# Minibinder design against a helix and loop of lactoylglutathione lyase

A proline, the first of two in a row, marks a surface loop of the target, lactoylglutathione lyase from Actinomycetes. That loop and the helix before it offered a largely nonpolar site edged with acidic side chains. All structures and binding outcomes here came from computation rather than measurement.

Target sequence: MRMLHLGLRVTDLERSLAFYTALGYIEIGGVPDTDFGSLTMLRLPDDPFVSLELVHDPARPVEDTGAVNHLVVQVDDLDAAIADLAVKGVVAEPPADLGSGLRTSWLTDPDGYRIELVQWPPGHPAGMTEADFV

Starting minibinder, 92 residues: RRDTYTREELEEALREEIEADAADPDADADDDDDAELTNEILKEIVVIVYRNPEVPAEFLEWYAEIFERHEDPRVRRVARRLRRMLERLERQ

Computed backbone of the complex, before any changes:
């Protein structure tokens, strides 16, 4: 089995697309009419597959984001990422330095979904592995 | 000097900075879009940093430090404007 993507319900598709494309997501395609609403498929440049699906139904706006606590996106250089996002109109929260080169910041999407930007220490893989839990 | 600022103090400093930048004759910004973009970034910083009734001064300093090292002159302009806002707030 392999994890593919997460589907997020969004209230305003155009506003969410503007946010996620500013974050670096690429719109791959969509499915215009399903039982869930319209589907819009996104990936980051280095994702081998679609990684994020925006689900929009005008009859079902987002009312509660508590079931999805947050998403995580890796960045190579957090300061550069924060500054680049600011040029695109996306302002991140002040970074937290957690020691040894581990640094994090937060974004909030238009519906209130929280996104953590993570800069791993030098030499760390792009994400967590079993090695992080010994 | 000060550890925190209120939202009202930040909004007033922001208003003064937007007015001062618009009146700057050396602003060789042939591009009203750059001025509008940097105004919007400053407005968002005031909103986002303000998760509590009082905003820690260190958060504004972090934005200024991050932005002033950037290669894009528009980002560096935001840093200079943040520094001017901090100077106004410190004189109060």
């Amino acid at each position: 089995m392999r994890m593919l993507h997460l589907g997020l319900r969004v209230t305003d598709l155009e506003r969410s697309l503007a946010f996620y494309t500013a974050l670096g997501y690429i719109e791959i395609g969509g499915v215009p009419d399903t039982d869930f609403g319209s589907l819009t498929m996104l990936r980051l440049p280095d994702d081998p597959f679609v990684s994020l699906e925006l689900v929009h139904d005008p009859a079902r706006p987002v009312e509660d984001t508590g079931a999805v606590n947050h998403l995580v996106v890796q960045v190579d250089d957090l300061d550069a990422a924060i500054a680049d996002l600011a040029v695109k109109g996306v302002v991140a929260e002040p970074p937290a330095d957690l020691g040894s080169g581990l640094r994090t910041s937060w974004l909030t999407d238009p519906d209130g979904y929280r996104i953590e930007l993570v800069q791993w220490p030098p030499g760390h893989p792009a994400g967590m592995t079993e090695a992080d839990f010994v | 000097r000060r550890d925190t600022y209120t939202r009202e103090e930040l909004e007033e400093a922001l208003r003064e900075e937007i007015e001062a930048d618009a009146a700057d004759p050396d602003a060789d910004a042939d591009d009203d879009d750059d001025a509008e973009l940097t105004n919007e970034i400053l407005k968002e910083i005031v909103v986002i940093v303000y998760r509590n009734p009082e905003v820690p001064a260190e958060f504004l300093e972090w934005y200024a430090e991050i932005f002033e090292r950037h290669e894009d002159p528009r980002v560096r302009r935001v840093a200079r404007r943040l520094r001017r806002m901090l100077e106004r707030l410190e004189r109060q």

At the start, binder helix 2 ran past target A86, V87, V91 and E93, while helix 3 spanned from target D79 and I82 to P94 and P95. The following binder loop and helix 4 met target A83, D84 and V87. Each candidate was compared with its parent, the best design up to that point.

## 1. E44W

E44W scored below the parent. The glutamate in binder helix 2 had rested against target V91, whereas the tryptophan candidate could not be placed reliably. The indole may have been too bulky to lie against this loop.

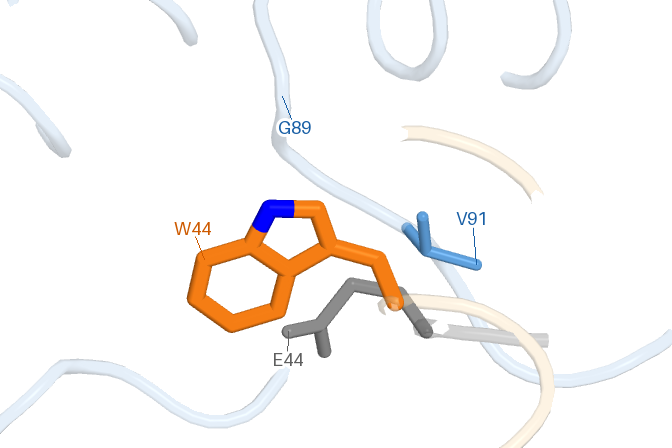
E44W near target G89 and V91, with the old side chain gray, the new one orange and target residues blue. Here and below, any dashes link polar atoms that lie close in one sampled model; the description keeps to bonds found in a majority of the models.

## 2. R51K

R51K, in helix 2, scored level with the parent and was not kept. Lysine preserved the salt bridge to target E93 and remained near the like charge of target R114. It gave up arginine's packing against target E93, apparently at little cost.

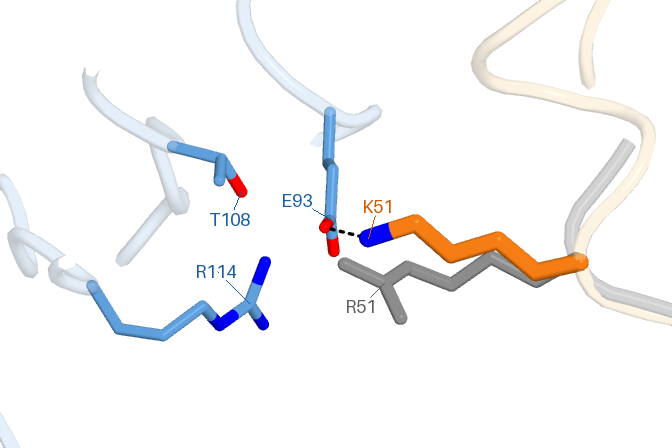
R51K beside target E93, T108 and R114.

## 3. W62Y

W62Y was computed to be favorable, and this candidate became the parent. Tryptophan in helix 3 had leaned on target P95. Tyrosine kept that contact, added packing against target D79, I82 and P94, and hydrogen-bonded to the aspartate. A smaller ring with a polar tip probably suited this nonpolar patch and its acidic edge, enough to outweigh the loss of binder R69's salt bridge to target D79.

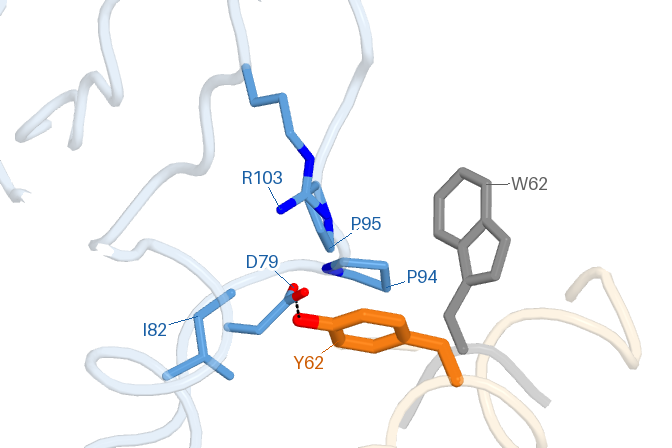
W62Y among target D79, I82, P94, P95 and R103.

## 4. V75W

With V75W, the design scored far below the parent. Valine in helix 4 had packed against target V87, and no dependable binding arrangement emerged once it was replaced. There was probably too little room for tryptophan where these helices met.

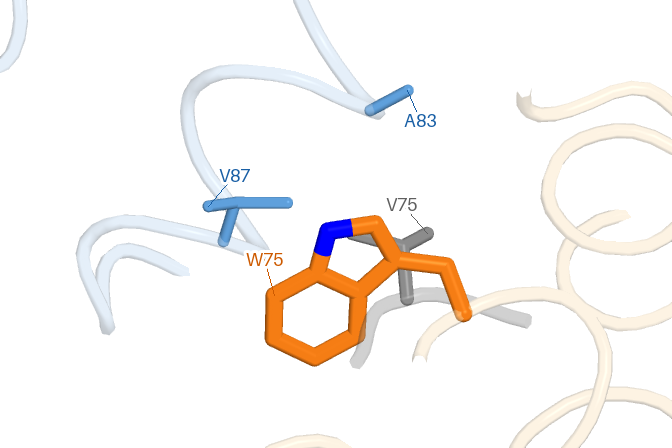
V75W beside target A83 and V87.

## 5. R74Y/V75S

The helix 4 pair R74Y/V75S was computed to be unfavorable. Binder position 74 only grazed target V87 with either side chain, while serine at 75 surrendered most of valine's packing there. Binder I41 gained target G89 and V91, but binder Y62 and I66 stopped packing against target D79. Losing nonpolar surface at 75 was a plausible cause, although neither mutation was tested alone.

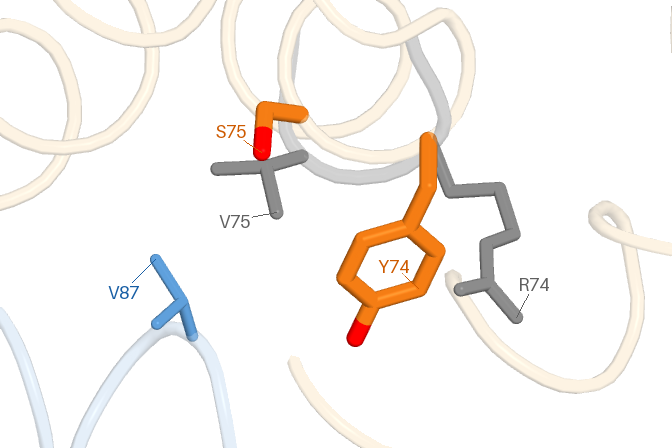
V75S and R74Y near target V87, with the old binder laid onto the new pose.

## 6. I48Y/F67M

I48Y/F67M made little computed difference, so the parent stayed. Tyrosine in helix 2 covered target V91 and E93 as isoleucine had, while methionine in helix 3 only brushed target A83 and A86, where phenylalanine had packed. Binder Y63 gained target I82 and A86, perhaps offsetting losses that included binder R51's salt bridge.

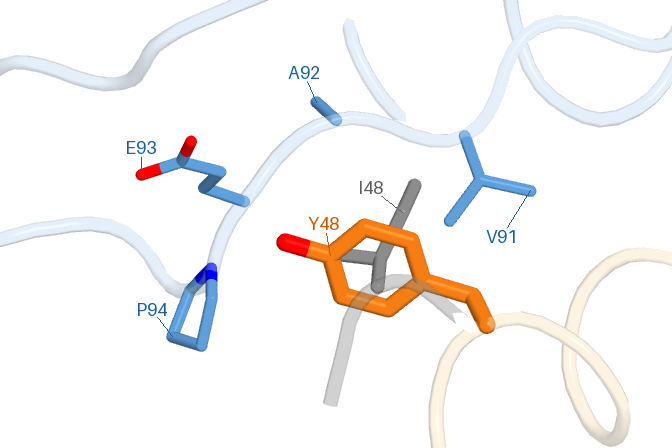
I48Y beside target V91, A92, E93 and P94.

## 7. F59W/Y63N

F59W/Y63N scored far below the parent. In helix 3, F59 had lain against target P94, and binder Y63 had packed against target V91 and P94 while hydrogen-bonding to the backbone of target A92. The candidate had no trustworthy placement. Enlarging one ring and removing the other may have spoiled the fit to the loop, but the effects could not be separated.

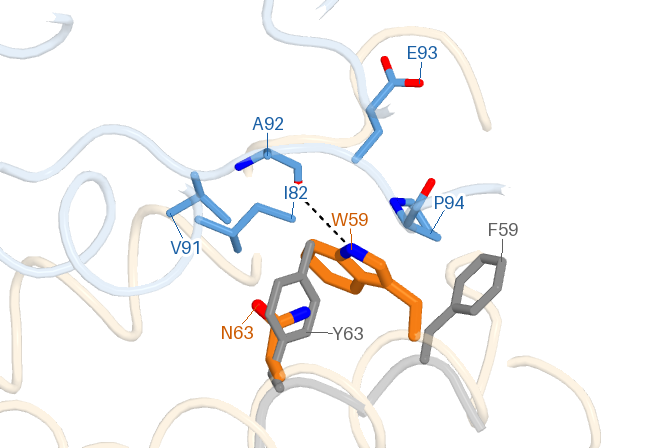
Y63N and F59W near target I82, V91, A92, E93 and P94.

## 8. R51N

R51N was computed to be roughly neutral and was not adopted. The shorter, uncharged asparagine made no lasting target contact, losing both the salt bridge to target E93 and the proximity to target R114. Arginine's attraction to one and repulsion from the other may have nearly cancelled.

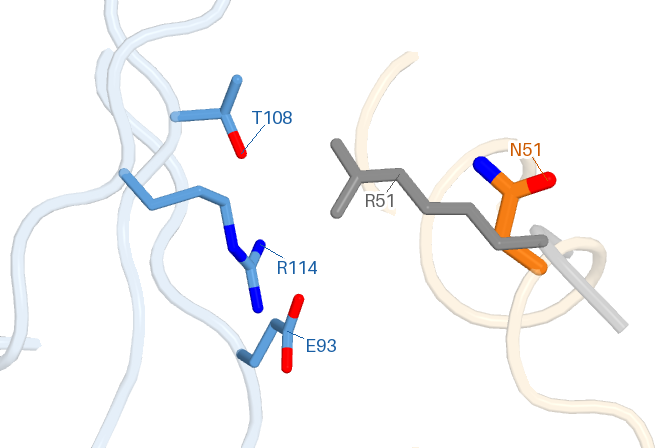
R51N with target E93, T108 and R114.

## 9. L14V/V75I

The L14V/V75I candidate scored about the same as the parent, which was retained. Position 14 in binder helix 1 lay off the interface with either residue. Isoleucine at 75 kept target V87 and also reached target A86, so a slightly larger aliphatic group seemed to fit, though the pair brought no net gain.

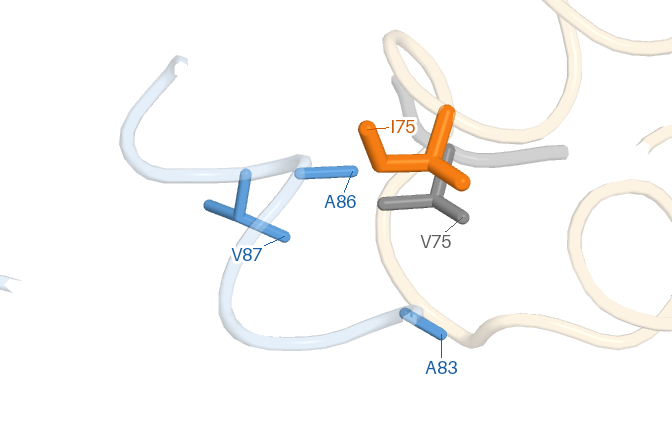
V75I beside target A83, A86 and V87.

## 10. L37W/I48M

L37W/I48M, both in helix 2, scored below the parent. Tryptophan packed against target V87, which leucine had only skimmed in this parent. Methionine retained target V91 but lost isoleucine's contact with target E93, and binder R51 lost its salt bridge. The losses along the target loop may have outweighed the added packing.

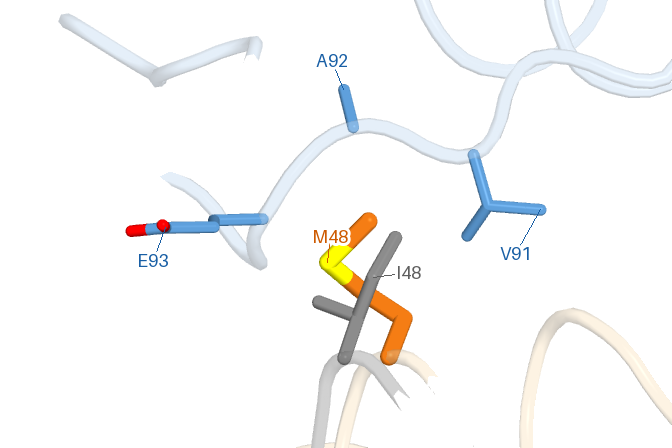
I48M near target V91, A92 and E93.

## 11. I48N/I66A

I48N/I66A was computed to be unfavorable. Binder I48 had covered target V91 and E93, and I66 in helix 3 had met target D79. Neither replacement held a contact. Binder V49 took over the packing at target V91 and E93, but this apparently did not make up for removing two substantial nonpolar side chains.

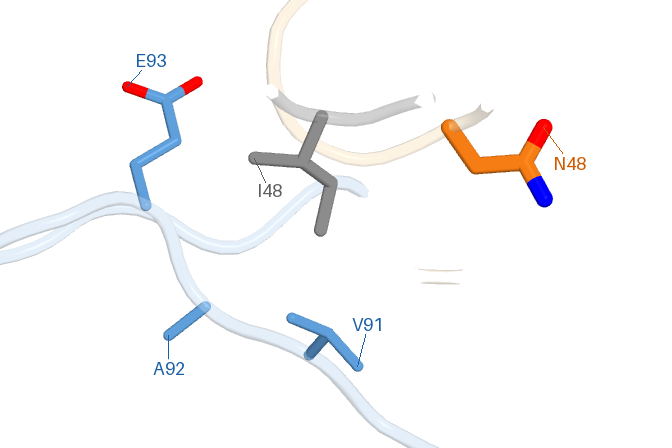
I48N with target V91, A92 and E93.

## 12. L37V

L37V scored on a par with the parent and was set aside. Leucine had only just reached target V87, and the shorter valine made no stable contact. This peripheral position in helix 2 seemed to contribute little.

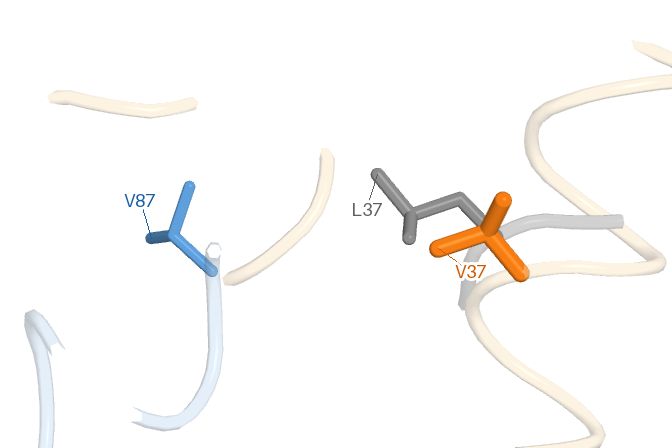
L37V near target V87.

## 13. T38S/M85L

T38S/M85L scored above the parent, and both mutations were carried forward. Neither position 38 in helix 2 nor 85 in helix 4 steadily touched the target, before or after. Binder I41 gained packing against target V91, possibly through a shift in how the binder's helices sat together. The contacts did not otherwise explain the gain or show which mutation mattered.

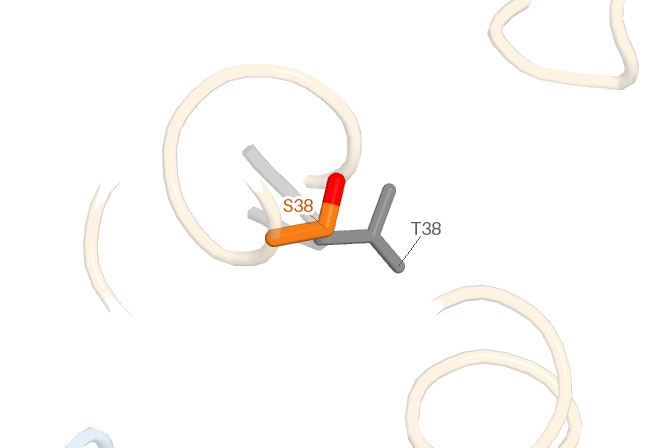
T38S, with no target residue close enough to be drawn.

## 14. Y62W/D72L

Y62W/D72L was computed to be strongly unfavorable. Binder Y62 had hydrogen-bonded to target D79 and packed among target I82, P94 and P95, while D72 in the binder loop had rested on target V87. The candidate's position on the target was uncertain. Losing the tyrosine hydroxyl probably hurt, but the starting design had docked with W62, so D72L or the combination of changes may also have contributed.

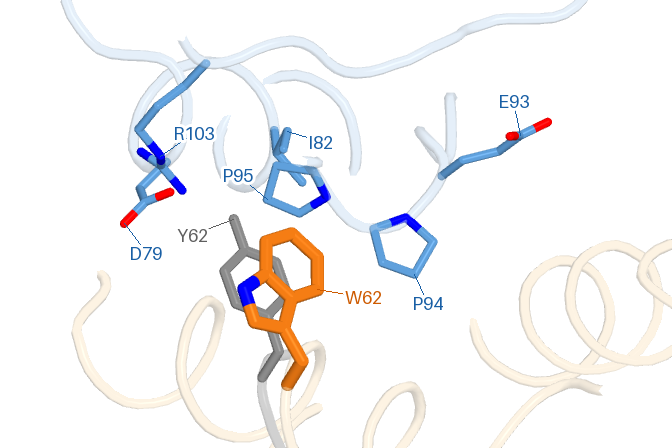
Y62W among target D79, I82, E93, P94, P95 and R103.

## 15. V75L

V75L scored above the parent and was kept. Where valine had met only target V87, leucine spread across target A83, A86 and V87, although binder Y63 lost its packing against target V91. Leucine branches farther from the backbone than valine or isoleucine, which probably gave it useful reach along the target helix without tryptophan's bulk.

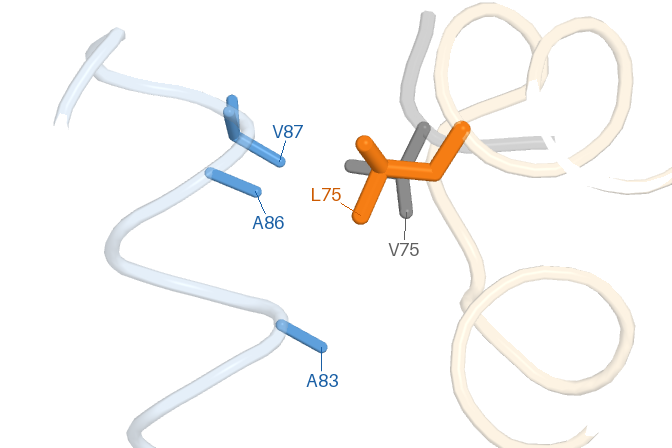
V75L beside target A83, A86 and V87.

## 16. F59W/I66Y

The helix 3 pair F59W/I66Y scored far below the parent. Tryptophan kept target P94 and added E93, but tyrosine traded isoleucine's packing against target D79 for glancing contact with target D79, I82 and A83. Binder Y62 lost both its hydrogen bond and its packing with target D79, and binder I48 lost target E93. Larger rings on either side of Y62 may have displaced it.

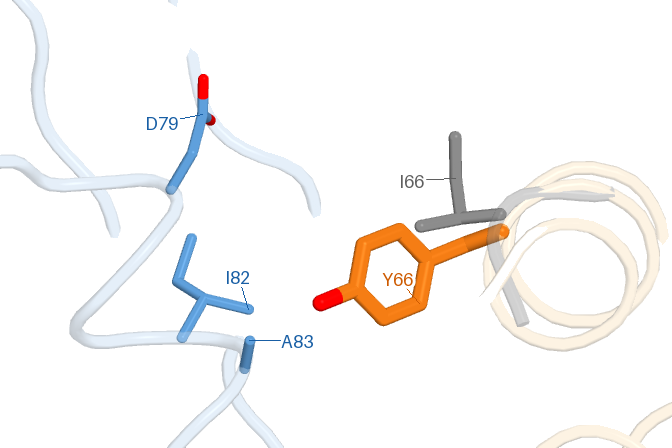
I66Y near target D79, I82 and A83, with the old binder laid onto the new pose.

## 17. R51E

The charge reversal R51E left the score essentially unchanged and was not carried forward. In this parent, arginine no longer held a steady target contact, and glutamate made none either. Binder Y63 regained target V91 without evident benefit. As with lysine and asparagine, charge at binder position 51 seemed to matter little.

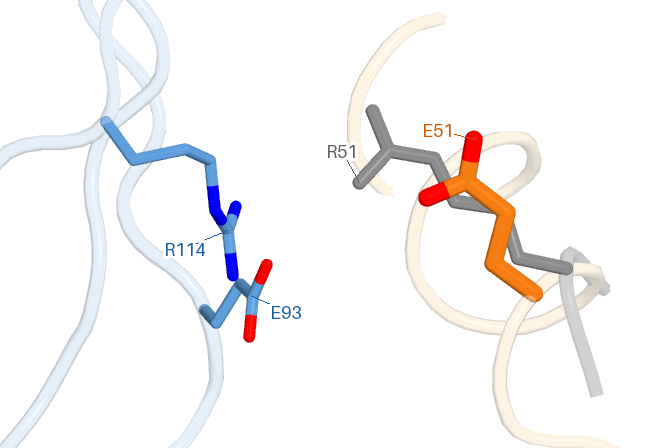
R51E with target E93 and R114.

## 18. V55R/F67V

V55R/F67V was computed to be favorable and gave the next parent. Binder loop position 55 had no persistent target contact before or after, and valine at 67 only grazed target A83 and A86, which phenylalanine had covered. Binder I45, N52 and F59 gained packing against target V91, P94 and E93, respectively. Meanwhile, binder Y63 lost target P94 and its hydrogen bond to target A92, and binder L75 lost target A83. Less bulk at 67 may have let the binder settle toward the target loop, though an effect of V55R could not be excluded.

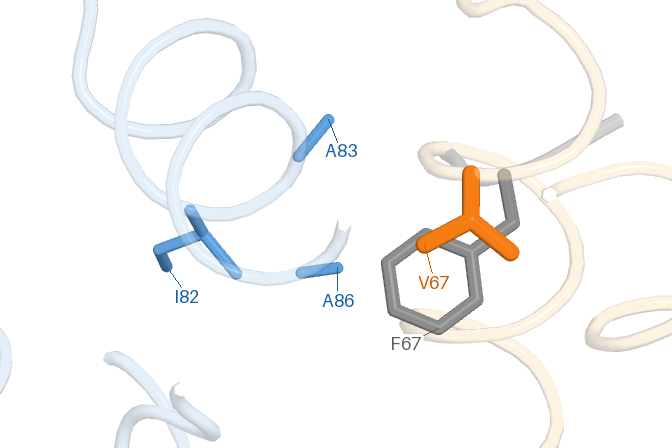
F67V beside target I82, A83 and A86.

## 19. I48T/F59L

With I48T/F59L, the candidate scored far below the parent. Threonine kept target V91 but lost E93, and leucine met only target P94 where phenylalanine had spanned E93 through P95. Binder I41, Y62 and Y63 also lost packing, although Y63 recovered its hydrogen bond to target A92. Together, the smaller side chains probably left too much of the target loop uncovered.

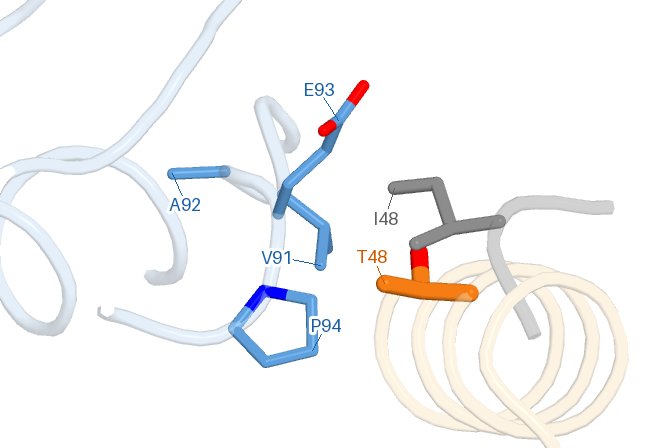
I48T near target V91, A92, E93 and P94.

## The final design and what the predictions favored

Candidate 18 was the best overall. It carried T38S/V55R/W62Y/F67V/V75L/M85L, scored far above the starting design and had a confidently predicted interface.

Final sequence: RRDTYTREELEEALREEIEADAADPDADADDDDDAELSNEILKEIVVIVYRNPERPAEFLEYYAEIVERHEDPRLRRVARRLRRLLERLERQ

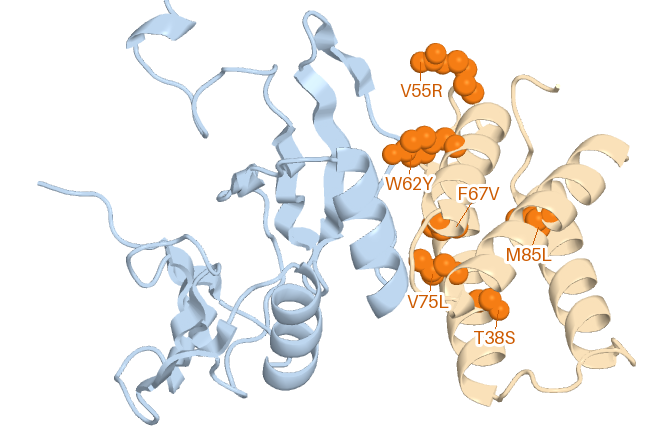
The final complex, with the target pale blue, the binder pale orange and side chains that differ from the start as orange spheres.

The predictions favored close nonpolar packing across the target's helix and loop, with hydrogen bonds at the acidic edge. The clearest preferences came from single mutations. Tyrosine at binder position 62 hydrogen-bonded to target D79 while covering target I82 and P95, and leucine at 75 lay against target A86 and V87.

In the final model, binder I41, E44, I45, I48 and Y63 surrounded target V91, while binder F59 covered target E93 through P95, joined at P94 by binder N52. Along the target helix, binder I66 met target D79 and I82, binder H70 hydrogen-bonded to target D84, and binder D72 rested on target V87. Paired mutations suggested, less firmly, keeping phenylalanine at 59, tyrosine at 63, isoleucine at 66 and a large hydrophobe at 48 that reached both target V91 and E93. Position 67 did not need a ring.

The predictions disfavored tryptophan at binder positions 44 and 75, as well as combinations that put small polar residues at 48, 63 or 75 or loosened Y62 from target D79. They offered little reason to pursue a salt bridge from position 51 to target E93, with target R114 so close by.